Substitutions in a minibinder against ribosomal protein uL18

The binder covered a patch of beta strands and adjoining loops on the large ribosomal subunit protein uL18 from Petrotoga mobilis, where exposed aromatic and aliphatic side chains lie among polar and charged ones. All structures and binding outcomes described here were computed rather than measured.

Target sequence: MIKQLDKKALRQKRHLRVRKNVRGTSEKPRLTVFKSQKHIYAQIIDDTKGVTLASASTTQKQLKEKLEKTWDENAAKEVGKLIAEKAKEKGITEIVFDRSGYKYHGKVKALAEAARETGLKF

Starting 67-residue minibinder: QSRREEIRELARREAREAFERYPNADFARYFRRVFREYGIESEEERDEFLDVFFETYEELKEEAERQ

Backbone model:
């Protein structure tokens, strides 16, 4: 269980004790996203077991060889597509999306929408 | 040692620790804790950390798979 945050600046998640920490389960695991200047990363995590069920990133050869740029919105879409494909191979169709503190726009949104278009429900 | 190089060295150390001790870590929450603890606040510094962290982590995974 992730500890609650008692921060005044985190007002964007009011009633946060119930929803401030995004949690997944074995049947509806958590899709989480990270990005940097060079790369985009995604994990699907079963929070009840504390394990990563799937991952996709622009550091992986499959995407690195396919992409001219590893950091733009097209790269984010490809990560979203790949993580959704890997999830479906494991029988995962529903997830809870975790923005990991990023705003829902740009690359984060592109990744999420590509995952949704590839068949993940959230 | 420059601030940038300090951040890169920290990222490598944290990647090794995560690989060895927290192999299935929720990286979003892990990084939030690290950034708070070490005062890494600018987007540029956070991006530098993440790039080095993930590059190191993937290298460690590849090395382990070869053994």
């Amino acid at each position: 269980m992730i500890k609650q945050l008692d921060k005044k600046a985190l007002r964007q998640k009011r009633h946060l004790r119930v929803r401030k920490n995004v949690r997944g389960t074995s049947e509806k695991p958590r899709l989480t996203v990270f990005k940097s200047q060079k790369h985009i990363y995604a994990q699907i995590i079963d929070d009840t077991k504390g394990v990563t069920l799937a991952s996709a990133s622009t550091t992986q050869k499959q995407l690195k060889e396919k992409l001219e740029k590893t950091w733009d919105e097209n790269a984010a879409k490809e990560v979203g597509k790949l993580i959704a494909e890997k999830a479906k191979e494991k029988g995962i169709t529903e997830i809870v999306f975790d923005r990991s503190g990023y705003k829902y726009h740009g690359k984060v949104k592109a990744l999420a929408e590509a995952a949704r278009e590839t068949g993940l429900k959230f | 040692q420059s601030r940038r190089e300090e951040i890169r060295e920290l990222a490598r150390r944290e990647a090794r620790e995560a690989f060895e001790r927290y192999p299935n870590a929720d990286f979003a929450r892990y990084f939030r804790r690290v950034f708070r603890e070490y005062g890494i606040e600018s987007e540029e510094e956070r991006d530098e950390f993440l790039d080095v962290f993930f590059e190191t982590y993937e290298e460690l995974k590849e090395e382990a798979e070869r053994q």

The first step was F31I+F54D. Both binder phenylalanines had rested on target Phe34, and Phe54 also on target Tyr41. The variant was predicted to bind more weakly than the start and could not be placed reliably on the target. Removing two rings and bringing a charge to an aromatic patch probably disrupted packing, although the two effects were not separated.

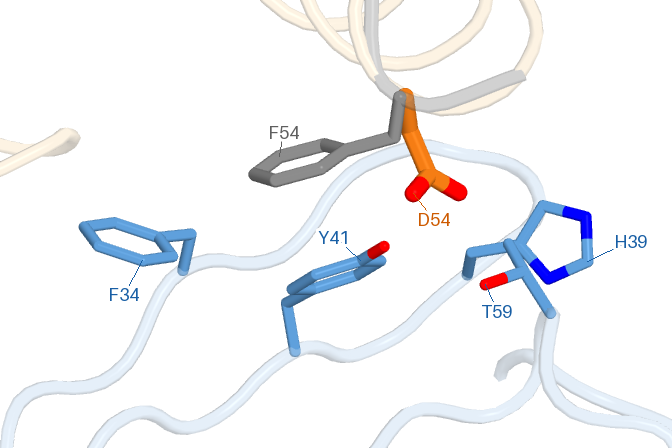
F54D near target Phe34 and Tyr41, with the old side chain gray, the new one orange and target residues blue. In every panel, a dashed line is a polar contact in that particular model; the description keeps to bonds found in a majority of the models.

In R29I+D47T, binder Arg29 had only grazed target Asn21, while binder Asp47 had lain against target Ser36 and Gln37. Predicted binding was about the same, and the start remained the current lead. In a shifted pose, Ile29 brushed target Leu16 and Arg19, and Thr47 kept only Ser36. Gains and losses elsewhere may have balanced.

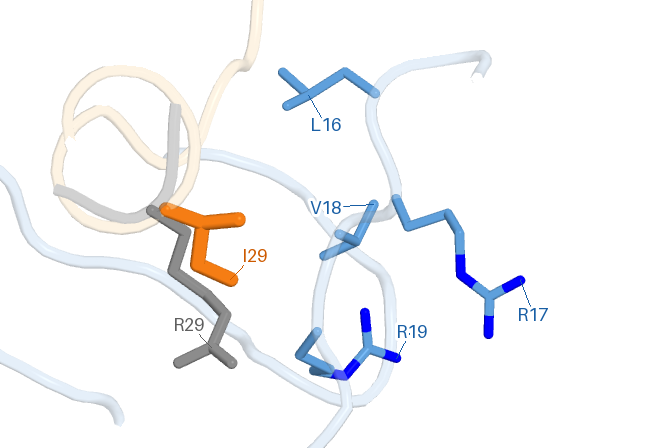
R29I with target Leu16 through Arg19.

D26P replaced a binder loop aspartate that formed a salt bridge with target Arg30, touched target Ile45 and sat near the like charge of target Asp47. The prediction hardly changed. Pro26 lay against target Ile45 and Gly50, and the binder moved, losing the hydrogen bond from its Ala25 backbone to target Gln43. Nonpolar contact and relief of repulsion may have offset the lost polar bonds.

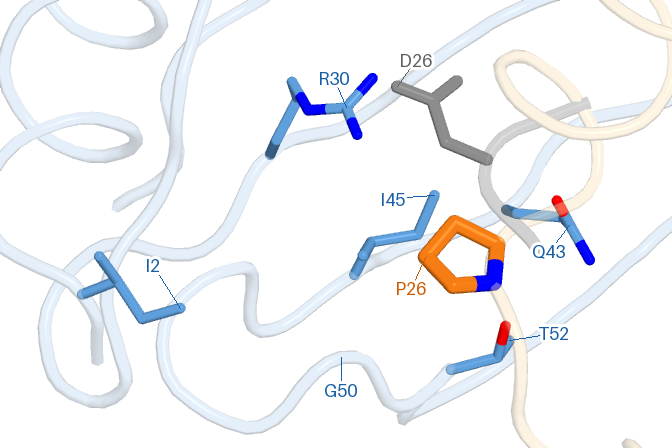
D26P with target Arg30, Ile45 and Gly50.

D26Y+E55Q changed the same aspartate along with binder Glu55, which had scarcely reached target Lys38. This was a poorer predicted binder, with no dependable pose. Because proline had been tolerated, losing the salt bridge seemed an insufficient explanation; the bulk of tyrosine or the change at position 55 may have contributed.

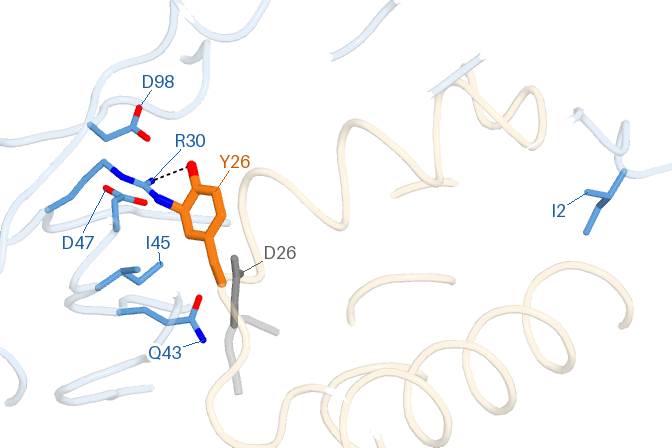
D26Y with target Arg30, Ile45 and Asp47.

The next step, A28I+L50W, enlarged binder residues that had touched target Phe34 and Ser36, respectively. It was predicted to bind about as tightly as the start. Both new side chains reached Phe34, but the binder shifted and its Phe27 and Phe31 lost that ring. The added bulk apparently exchanged one set of contacts for another.

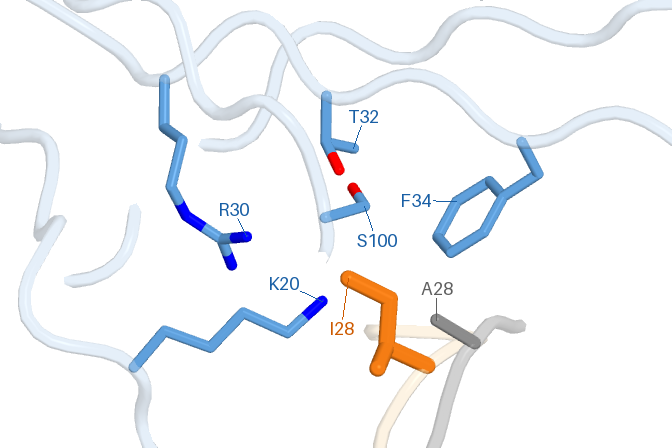
A28I with target Arg30, Thr32 and Phe34.

A28D put a charge in place of the binder alanine beside target Phe34. Predicted binding stayed level, leaving the start as the current lead. Asp28 kept the Phe34 contact and formed a salt bridge with target Arg30, but also approached target Asp98. That repulsion, and a shift that took binder Phe54 off Phe34, may have cancelled the benefit.

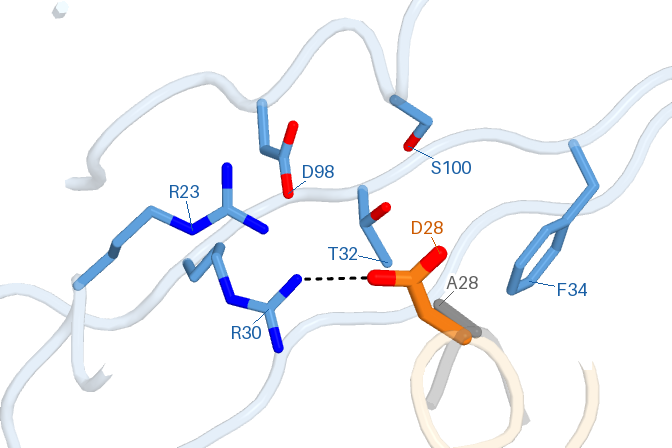
A28D with target Arg30, Phe34 and Asp98.

D47S+L50K altered the binder's third helix, where Asp47 had met target Ser36 and Gln37, and Leu50 had met Ser36. The variant was predicted to bind more tightly and became the current lead. Both new residues kept those contacts and added hydrogen bonds to the target backbone, Ser47 at Gln37 and Lys50 at Lys35. Binder Asp51 also gained a hydrogen bond to target Tyr41. The exposed loop backbone probably suited these hydrogen-bonding side chains, though neither could be credited alone.

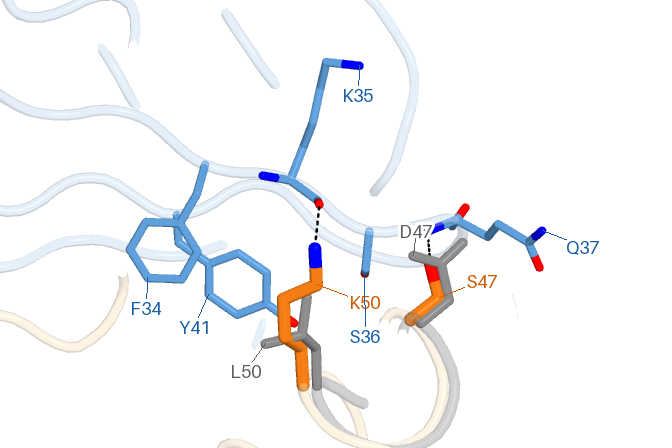
D47S+L50K with target Lys35, Ser36 and Gln37.

D26P+E58Q was made on that design, in which binder Asp26 still paired with target Arg30 and binder Glu58 lay against target Thr59 and Gln60. A better predicted binder resulted, and both substitutions were carried forward. Pro26 settled on target Ile45 and Gly50, while Gln58 kept the same neighbours. As the pose adjusted, binder Phe27 reached target Tyr41, and binder Asp51 and Glu55 gained hydrogen bonds to the target's Lys38 backbone and His39, respectively, although Asp51 lost its bond to Tyr41. Since D26P alone had been neutral, the gain may have depended on Gln58 or on the preceding substitutions.

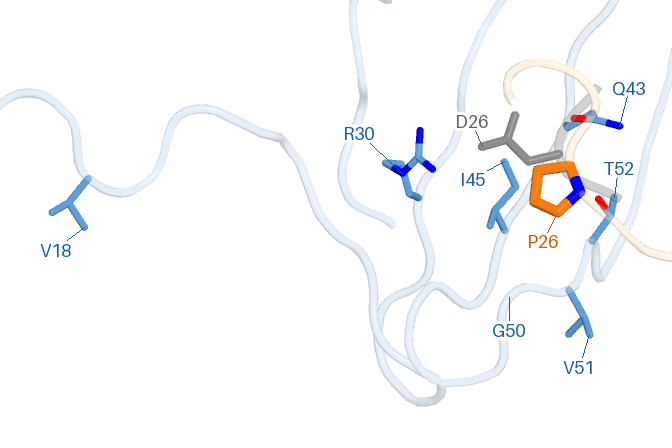
D26P with target Ile45, Gly50 and Val51.

In F27V+D51Y, binder Phe27 had contacted target Phe34, Tyr41 and Gln43, and binder Asp51 had hydrogen-bonded to target Ser36 and the Lys38 backbone. The pair was predicted to bind far more weakly than the current lead, and no reliable pose emerged. Valine probably could not fill the space of the ring, and tyrosine may have been too large for the loop; either could have caused the loss.

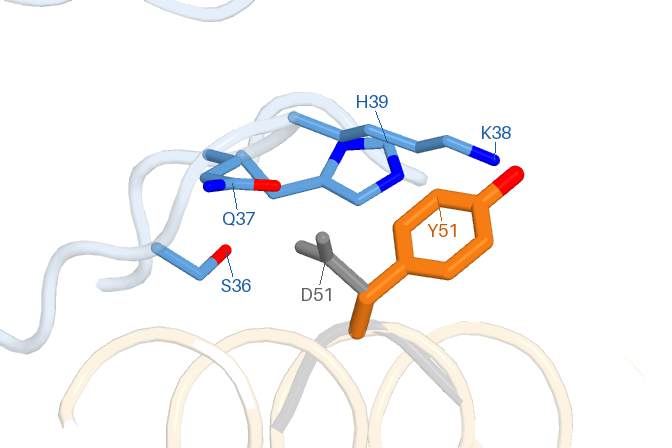
D51Y with target Ser36 through His39.

S47L+D51N again changed binder Asp51, together with the serine bonded to the backbone of target Gln37. This was a much poorer predicted binder, and its placement was too uncertain to assign contacts. A leucine side chain cannot form hydrogen bonds, and asparagine lacks the charge of aspartate and swaps an acceptor for a donor, so the pair plausibly undid the polar network at the loop.

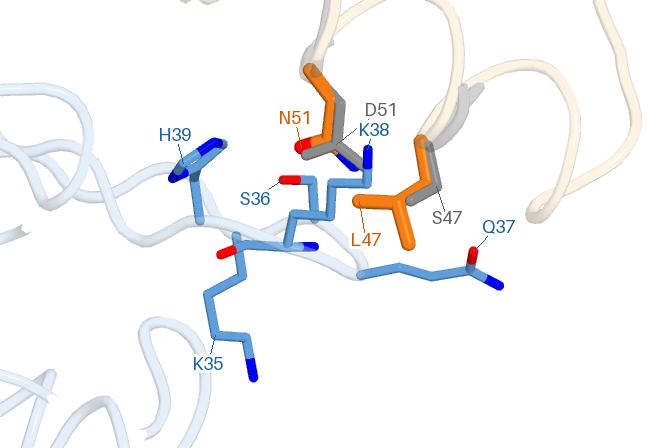
S47L+D51N with target Ser36, Gln37 and Lys38.

A28D was then made on the current lead, whose Ala28 still touched target Phe34. This time the variant was predicted to bind more tightly, and it was kept. As before, Asp28 lay on Phe34 and paired with target Arg30 near target Asp98. Binder Pro26 also reached target Val51. With binder Asp26 now gone, Asp28 may have had Arg30 to itself without a neighbouring acid on the binder, though other intervening substitutions could also have mattered.

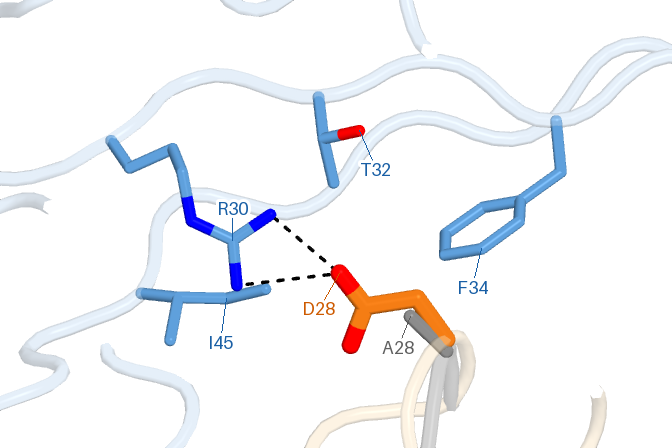
A28D with target Arg30, Thr32 and Phe34.

E9L+A18L changed the binder's first helix, where Glu9 had marginal contact with target Ile2 and Ala18 had no lasting target contact. The result was a better predicted binder and became the current lead. Neither leucine touched the target steadily, although binder Lys50 regained a contact with target Ser36 lost in the previous step. The contacts did not readily explain the gain; stabilization of the binder's helix was one possibility.

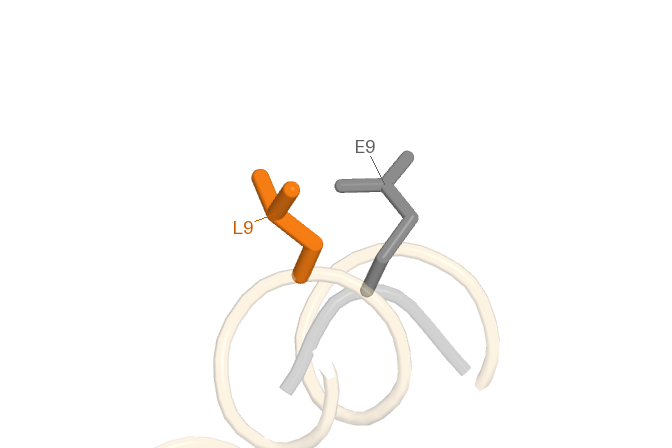
E9L, with no target residue close enough to be drawn.

E37K reversed a charge in the binder's second helix, at a site with no persistent target contact. Predicted binding was essentially unchanged, and the substitution was not kept. Lys37 likewise found no partner, which probably explained the indifference.

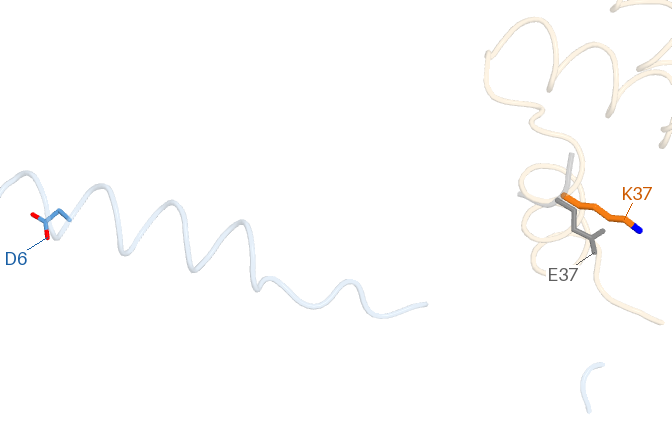
E37K with target Asp6.

E41Y replaced a binder loop glutamate that also lay outside the interface. The variant was a comparable predicted binder, so the current lead stood. Tyr41 did not engage the target, suggesting that its ring had nothing to add there.

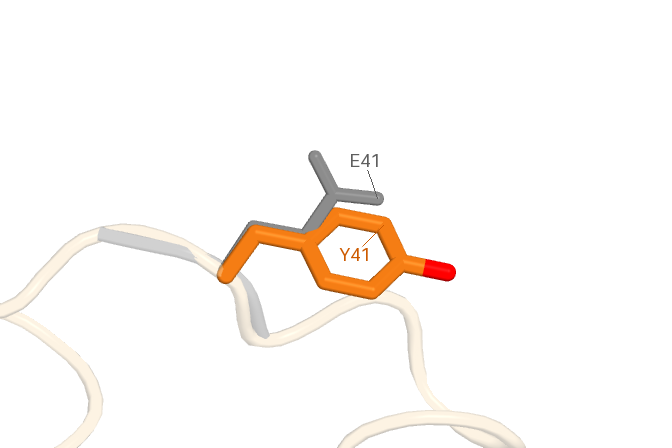
E41Y, with no target residue within drawing range.

F54I replaced the binder ring that rested on target Phe34 and Tyr41. The variant was predicted to bind more weakly. Ile54 still touched both, but the pose shifted, separating binder Phe27 from Tyr41 and costing binder Asn24 a backbone hydrogen bond to target Thr52. New bonds elsewhere did not compensate. The flat phenylalanine probably seated the binder on this patch better than a smaller, branched side chain.

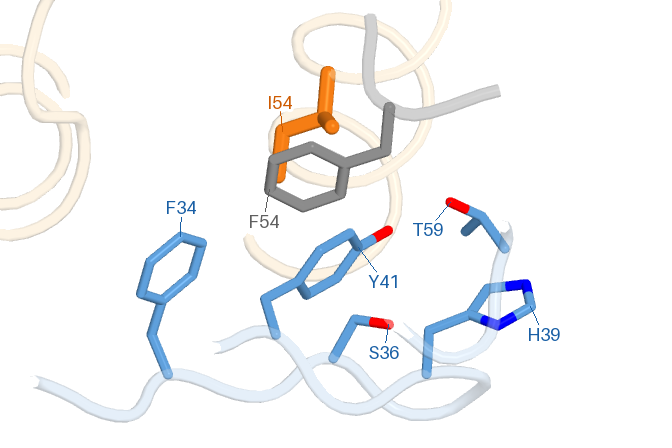
F54I with target Phe34 and Tyr41.

In N24H+D51Q, binder Asn24 had bonded through its backbone to target Thr52, and binder Asp51 had bonded to target Ser36 and the Lys38 backbone. The outcome was a poorer predicted binder. His24 preserved the Thr52 bonds, whereas Gln51 held Lys38 but lost Ser36, as did binder Lys50. This suggested that the longer, neutral glutamine fitted the loop less well, although a cost from His24 was not excluded.

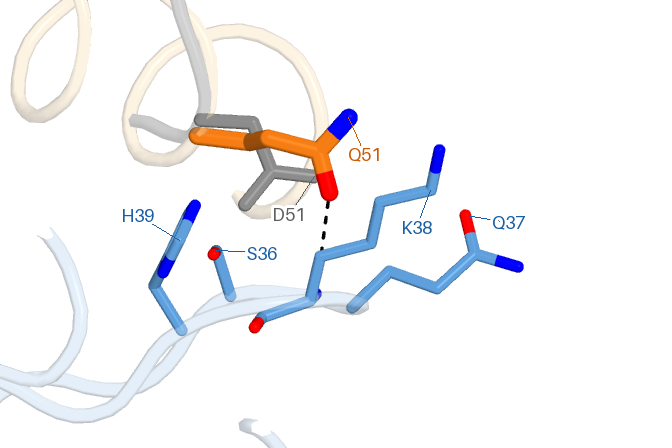
D51Q with target Ser36 and Lys38.

The best design overall carried E9L+A18L+D26P+A28D+D47S+L50K+E58Q. It was predicted to bind far more tightly than the start, and its interface was modelled with confidence.

Final sequence: QSRREEIRLLARREARELFERYPNAPFDRYFRRVFREYGIESEEERSEFKDVFFETYQELKEEAERQ

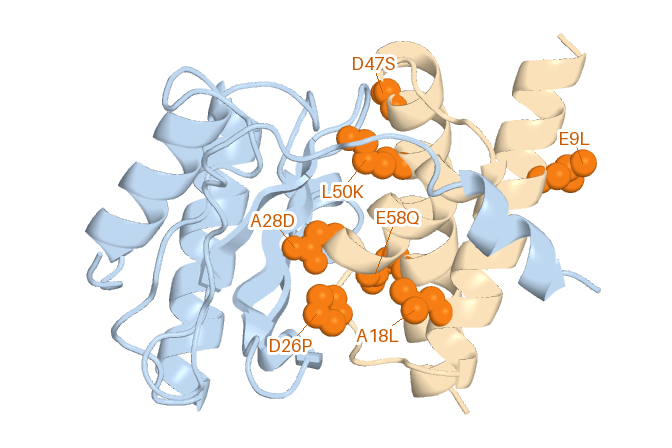
The whole final complex, with the target pale blue, the binder pale orange and side chains that differ from the start as orange spheres.

The predictions favored an aromatic centre, with binder Phe27, Phe31 and Phe54 on target Phe34, and Phe27 and Phe54 also on target Tyr41; only Phe54 was tested alone. Along the target loop from Lys35 to His39, they favored hydrogen-bonding binder residues: Ser47, Lys50, Asp51 and Glu55, with Gln58 nearby against target Thr59 and Gln60. On the other side, the binder's Asn24 backbone bonded to target Thr52, a compact Pro26 covered target Ile45, Gly50 and Val51, and Asp28 paired with target Arg30, a benefit seen only in a design lacking Asp26. Leucines at binder positions 9 and 18 were favored as a pair despite making no steady target contact. The predictions argued against shrinking the central rings and against every combination that replaced binder Asp51, while extra bulk at positions 28 and 50 and the substitutions at 37 and 41 brought no advantage.